Substitutions in a minibinder against a Pseudoclavibacter peroxiredoxin

Target, peroxiredoxin (alkyl hydroperoxide reductase subunit C): MSEFAPPLESISLVDHRGGMRVVAGPAASARLLVFVPGAFTPVCADEVRELVELVDSARNTGRSSALAPGFEVFVVATDSAATLRAWLHDLGADGVLTGCSDFWPHGRAARAYGAFDEGSGAATRRTFLLRADGSYRLVASAHPGEARVRADHAAALHLLAEGL

Starting binder, 70 residues: SIEAKRLAEIKEMKKIAKELLENYLDELEEYDQEYLQYMLYLFDKYEKGGKYSFETLKSKFINHIKAILQ

Folding the sequences together gives this model.
Amino acid sequence: MSEFAPPLESISLVDHRGGMRVVAGPAASARLLVFVPGAFTPVCADEVRELVELVDSARNTGRSSALAPGFEVFVVATDSAATLRAWLHDLGADGVLTGCSDFWPHGRAARAYGAFDEGSGAATRRTFLLRADGSYRLVASAHPGEARVRADHAAALHLLAEGL
Amino acid sequence: SIEAKRLAEIKEMKKIAKELLENYLDELEEYDQEYLQYMLYLFDKYEKGGKYSFETLKSKFINHIKAILQ
């Protein structure tokens, strides 16, 4: 039911493997953008483990829908790319999720999406669904210290698997 | 005080970052050098007015150091 907002100005972040990922604006694929306050924290780790399960499930469904294009899932934090690489490796998420470092300029992607907490200097728990053209919609959020609702992420990933 | 302890920890982390940049530069990738330099800038900002939370700055620095030592 929610409307997609027009694309933000393009932003690319260094990913956990040393590549570049478009986290705002047009790109080749639709994306799920999952902002987290920090790597190596209990709630964020629980959410990443849950995301891996949900993404694997959604991609299996997408393969059953042969016309659906691929999608990417980005975990975005103001931690360094090296930190995100170590973190996602520890969680067995390295081959499923892409970590994107919003470290420099500090929080630029989080700020653009309204997902940055100036007091702490960390991203807030907000999840955005992005079309390939970069139009976007908030699909999940949570208060500090609380995990986002599994069903919200599952619904967003279902849309991506169907060819958003 | 809690803030005095936090400032002392900031000073120790700055020391570690400077030592890495001064004594182990050739062992750091360019990204790690830039990261350490920016953390020094953020630590300076904390000391001058504390813009970001101590816990965030500490965890980001410590986690990065752990990651590059692996």

The site is mostly loops. Binder helix 2 faces target Ser80, Phe103, Trp104 and His106, the following binder loop lies near target Phe116 to Gly121, and helix 3 meets target Phe40 and Thr78 to Thr83. Every structure and binding outcome here is computed, not measured. Each design modifies the working design, the best so far, and is compared with it.

1. What does L42I do in helix 2? Prediction: The design is predicted to bind worse. Binder Leu42 only grazes target His106, yet with isoleucine the complex cannot be modelled reliably. Branching nearer the backbone may suit the helix less well; that faint contact explains little.

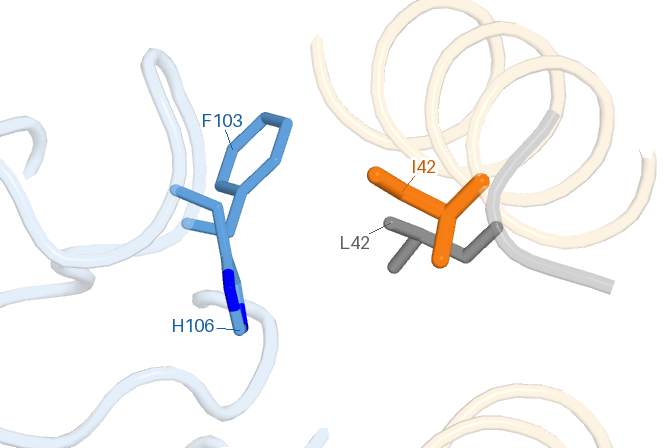
L42I near target Phe103 and His106, with the old side chain gray, the new one orange and target residues blue. Here and below, any dashes link polar atoms that lie close in one sampled model; the text follows the consensus of the predictions, so the two can differ.

2. How does Y38F fare in helix 2? Prediction: Predicted binding is about unchanged, and the working design stays. Either ring rests against target Phe103, Trp104 and His106, so the tyrosine hydroxyl appears dispensable.

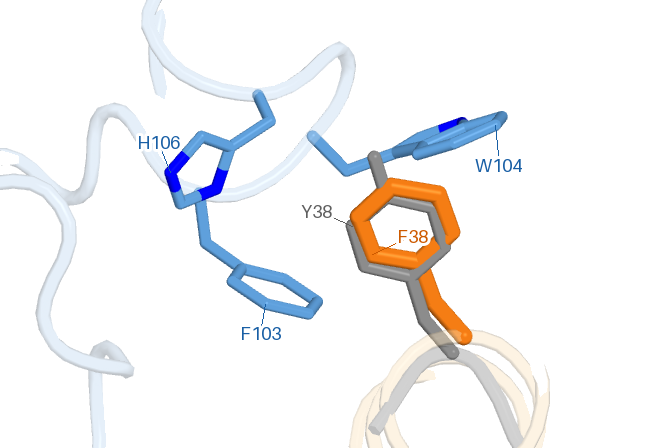
Y38F with target Phe103, Trp104 and His106.

3. What follows from T56V in helix 3? Prediction: This is a better predicted binder and becomes the working design. Valine keeps threonine's contact with target Ser120 but cannot hydrogen-bond to its backbone, and binder Ser53 loses a backbone bond to target Gly119. The contacts do not explain the gain, though a small nonpolar group may suit this spot.

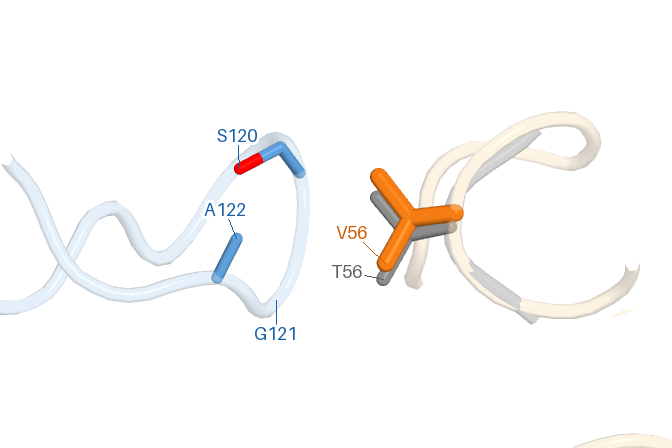
T56V beside target Ser120, Gly121 and Ala122.

4. What is the effect of K60N in helix 3? Prediction: The design is predicted to bind far worse. Binder Lys60 forms a salt bridge with target Asp79 and hydrogen bonds to Thr78 and the Pro37 backbone. Shorter, neutral asparagine probably cannot sustain this network, and no dependable pose emerges.

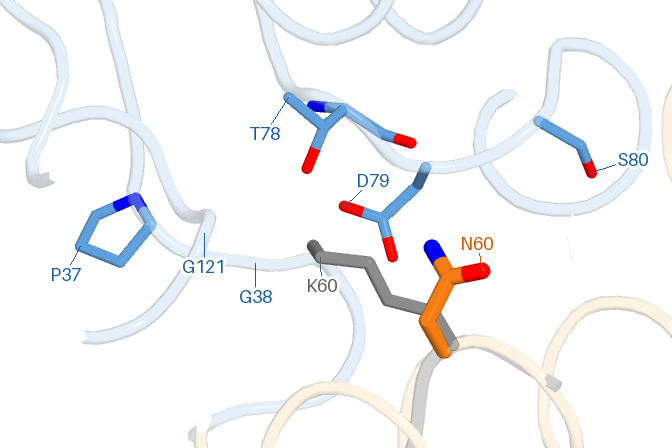
K60N, overlaid on the earlier pose, with target Pro37, Thr78 and Asp79.

5. How about K51E + V56D? Prediction: The pair gives a far poorer predicted binder, with its placement uncertain. Binder loop residue Lys51 had a salt bridge to target Glu118, which glutamate could repel, while aspartate puts a charge where Val56 met target Ser120. Either could be responsible.

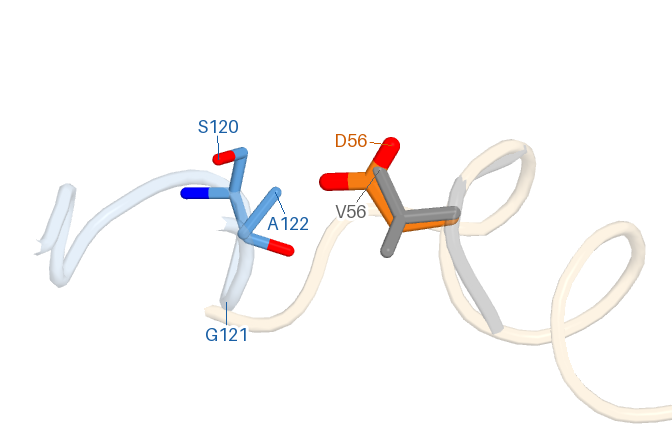
V56D, overlaid on the earlier pose, near target Ser120 to Ala122.

6. What happens with Y52Q + I68W? Prediction: This design is predicted to bind far worse and has no reliable pose. Binder loop residue Tyr52 lies against target His106, Phe116, Glu118, Ser120 and Gly121 and hydrogen-bonds to Arg111, while Ile68 only brushes target Ala82. Losing the broad ring is the likelier cause, but the bulky tryptophan may contribute.

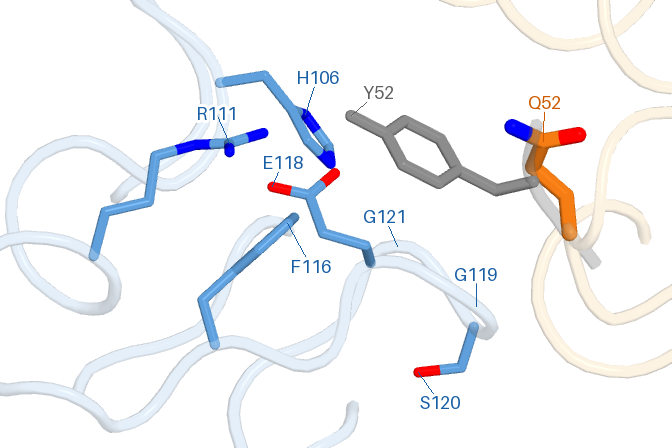
Y52Q among target His106, Arg111, Phe116 and Glu118 to Gly121.

7. Where does N63I in helix 3 lead? Prediction: The result is a far poorer predicted binder. Binder Asn63 sits against target Phe40, and with isoleucine the model cannot settle on a complex. Despite the aromatic neighbour, a branched, nonpolar side chain seems a poor fit.

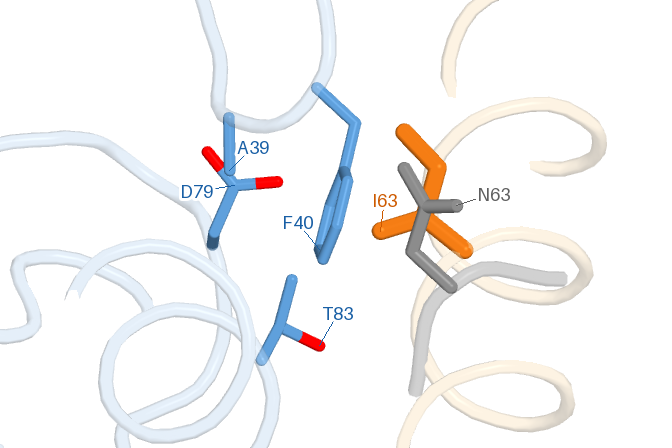
N63I with target Ala39, Phe40, Asp79 and Thr83.

8. What does Y31N + E34M do in helix 2? Prediction: It is predicted to bind far better and becomes the working design. Binder Tyr31 touched target Val14, Ser80, Ala81 and Phe103, hydrogen-bonding to Ser101 and the Ala81 backbone; asparagine keeps only Val14. Binder Glu34 skimmed target Phe103, whereas methionine lies against both Phe103 and Trp104, and binder Tyr35 gains contact with target Asp79. A flexible nonpolar chain plausibly suits these rings, though neither substitution is tested alone.

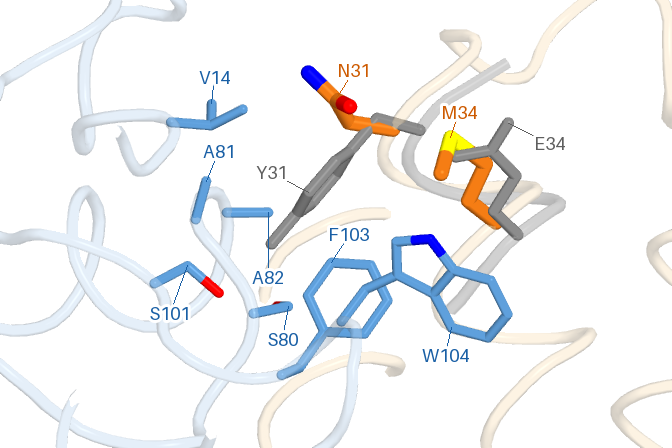
Y31N + E34M with target Val14, Ser80, Phe103 and Trp104.

9. How does N31I + Y35S compare? Prediction: It is predicted to bind worse. Binder Ile31 adds target Trp104 to its Val14 contact, but Ser35 keeps only Phe103, giving up the tyrosine's contacts with target Asp79 and Ser80. Binder Lys60 also shifts, losing its bond to target Pro37. The missing ring may outweigh new contacts, including those of binder Met39 and Leu42 with target Phe103.

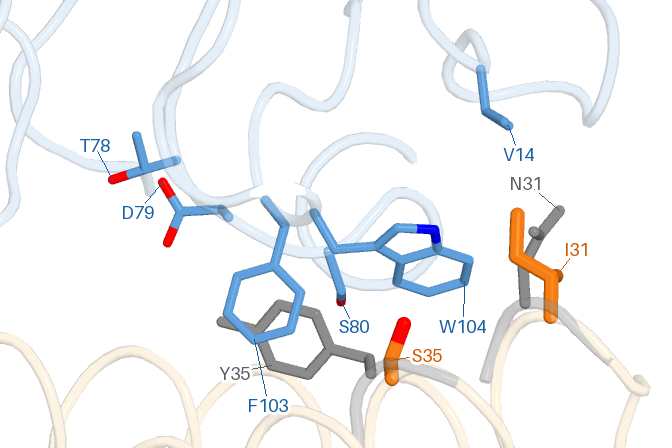
N31I + Y35S with target Val14, Asp79, Ser80, Phe103 and Trp104.

10. What comes of E3M + Y38E? Prediction: A better predicted binder results and is carried forward as the working design. Binder position 3, in helix 1, has no stable target contact before or after. Glu38 still touches target Phe103 and Trp104, and trades the tyrosine's packing against His106 for a hydrogen bond to its backbone. Binder Leu42 now rests against target His106, and Asn63 gains a backbone bond to target Thr83. Location suggests Glu38 matters more, but it is not isolated.

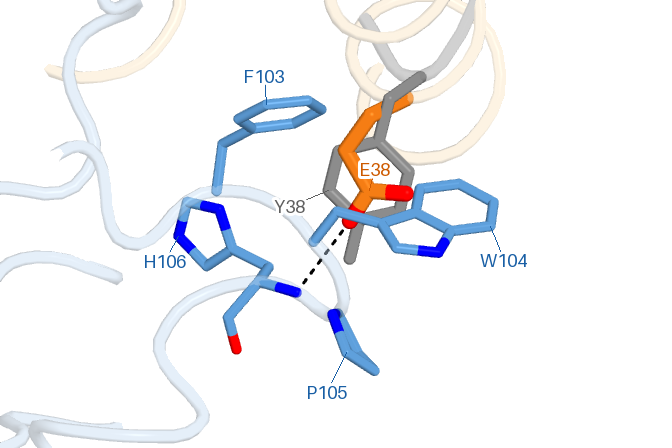
Y38E beside target Phe103 to His106.

11. What about E38D + L42P in helix 2? Prediction: The design is predicted to bind far worse, with no trustworthy placement. Aspartate may be too short for binder Glu38's bond to the target His106 backbone. Proline removes the leucine touching that same histidine and tends to break helices.

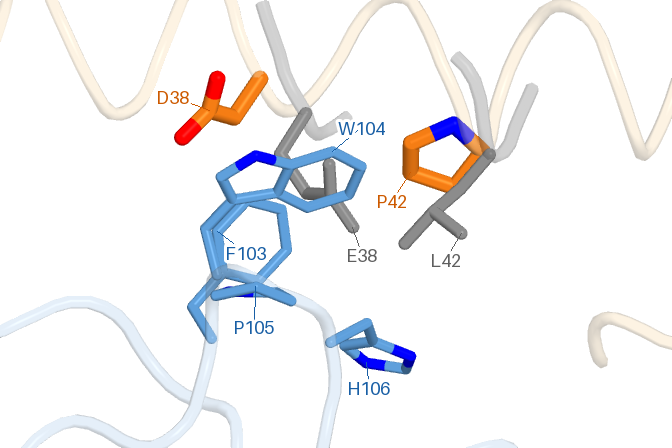
E38D + L42P near target Phe103 to His106.

12. How does K60E + I68V in helix 3 fare? Prediction: This is a poorer predicted binder. Binder Glu60 still hydrogen-bonds to target Thr78 but loses the Asp79 salt bridge and Pro37 bond, while position 68 still just grazes target Ala82. Binder Asn31, Met34 and Tyr35 also shed contacts. Charge reversal is a plausible cause, yet this design keeps a pose where K60N did not, so charge is not the whole story.

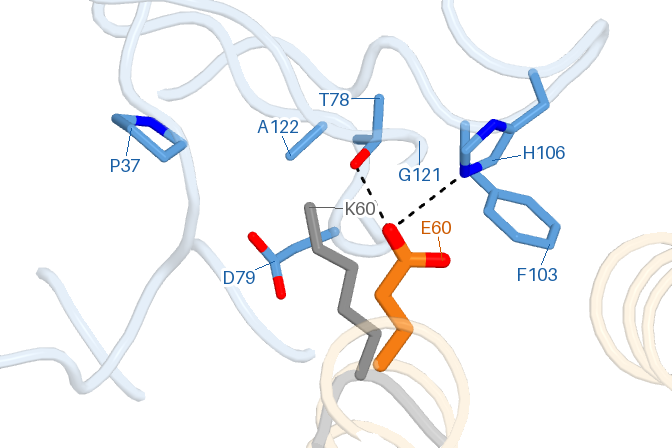
K60E with target Pro37, Thr78 and Asp79.

13. What does S53L + V56F change? Prediction: It is predicted to bind far worse. In the binder loop, leucine loses Ser53's backbone hydrogen bond and close contact with target Ser120. Binder Phe56 reaches target His106 and Gly121, where valine only skirted Ser120 to Ala122. Elsewhere, binder Met34 leaves target Phe103 and Trp104 as Met39, Tyr41 and Leu42 move onto those rings, suggesting that the added bulk displaces the binder.

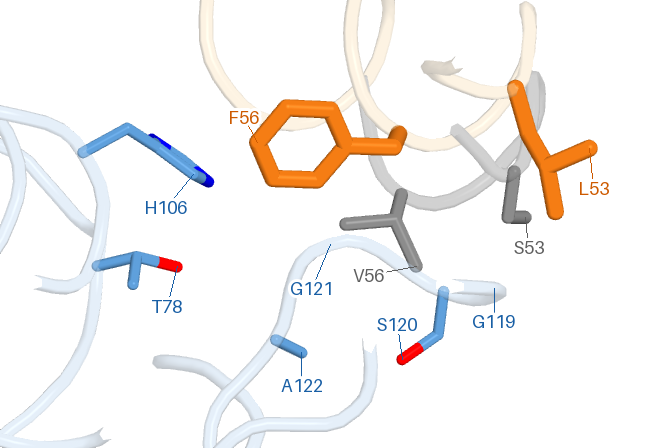
S53L + V56F with target His106 and Gly119 to Ala122.

14. What happens with K60R + A67M in helix 3? Prediction: The design is a far poorer predicted binder and cannot be placed with confidence. Arginine keeps the charge, but its broad tip may not fit binder Lys60's place among target Pro37, Thr78 and Asp79. Methionine could equally crowd target Ala82, which binder Ala67 touches.

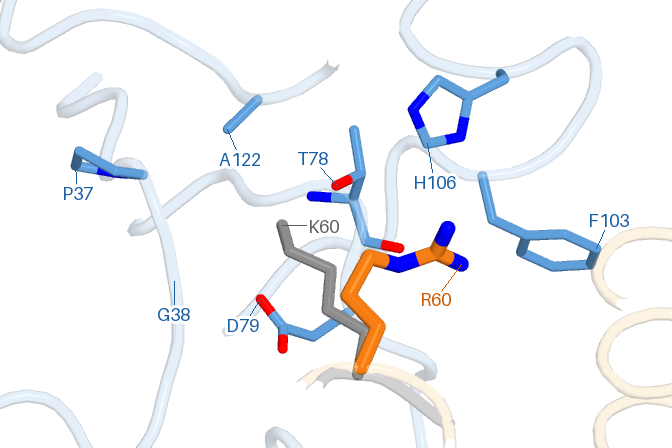
K60R, overlaid on the earlier pose, with target Pro37, Thr78 and Asp79.

15. What is the effect of D32E + Y35L in helix 2? Prediction: It is predicted to bind far worse, leaving the pose uncertain. Binder Asp32 has only a glancing contact with target Ala82, whereas Tyr35 spans target Asp79, Ser80 and Phe103. Leucine may not replace that flat ring, although the longer acid could also matter.

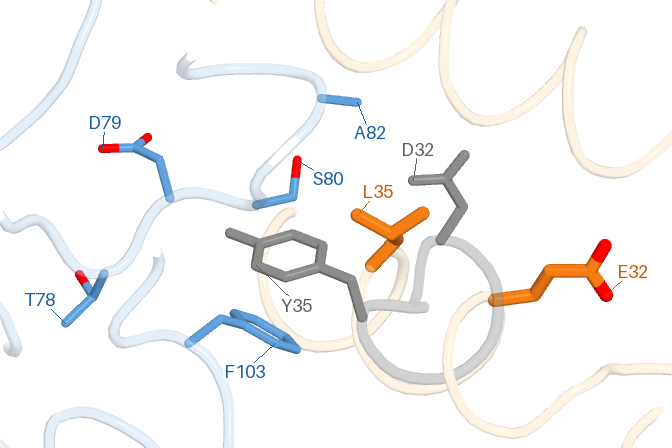
D32E + Y35L with target Asp79, Ser80, Ala82 and Phe103.

16. How does Y35N + Y52K compare? Prediction: This design is predicted to bind far worse and yields no dependable complex. It removes two binder rings, one against target Asp79, Ser80 and Phe103, the other between target His106 and the Phe116 to Gly121 loop. Lysine may also repel target Arg111, to which binder Tyr52 hydrogen-bonds.

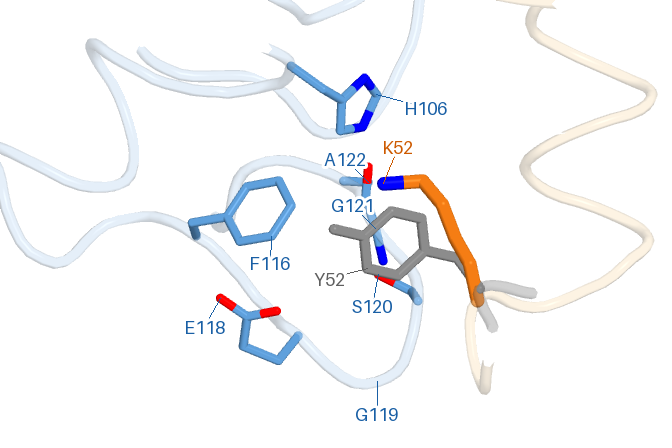
Y52K, overlaid on the earlier pose, with target His106, Phe116 and Glu118 to Ala122.

Design 10 is the best overall, carrying E3M + Y31N + E34M + Y38E + T56V. It is predicted to bind far better than the start, and its interface is modelled with confidence.

Final binder: SIMAKRLAEIKEMKKIAKELLENYLDELEENDQMYLQEMLYLFDKYEKGGKYSFEVLKSKFINHIKAILQ

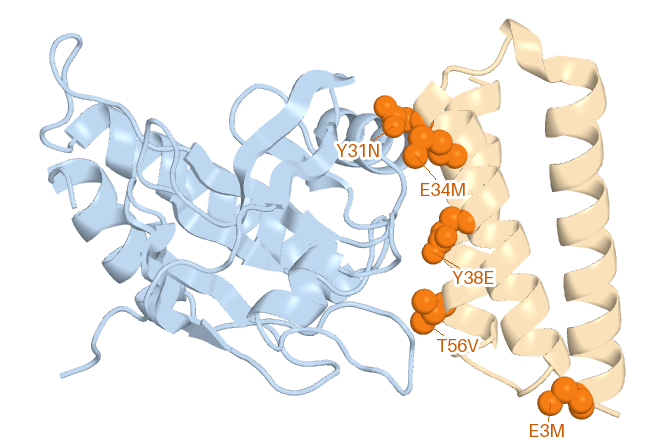
The final complex, target pale blue and binder pale orange, with side chains that differ from the start as orange spheres.

What does this target want? The predictions favor binder Met34 and Glu38 against target Phe103 and Trp104, with Glu38 reaching the target His106 backbone and binder Leu42 alongside. They favor tyrosines at binder positions 35 and 52 for broad contact, and lysine at 60 for target Pro37, Thr78 and Asp79. Modest side chains suit binder positions 31 (asparagine), 53 (serine), 56 (valine), 63 (asparagine) and 67 (alanine). Binder His64, never varied, hydrogen-bonds to target Ser80 and Thr83.

The predictions disfavor asparagine at binder position 60 and isoleucine at 42 or 63. On evidence from paired substitutions only, they also argue against replacing Tyr35 or Tyr52, adding bulk at 53, 56 or 67, placing acids at 51, 56 or 60, and putting proline in helix 2.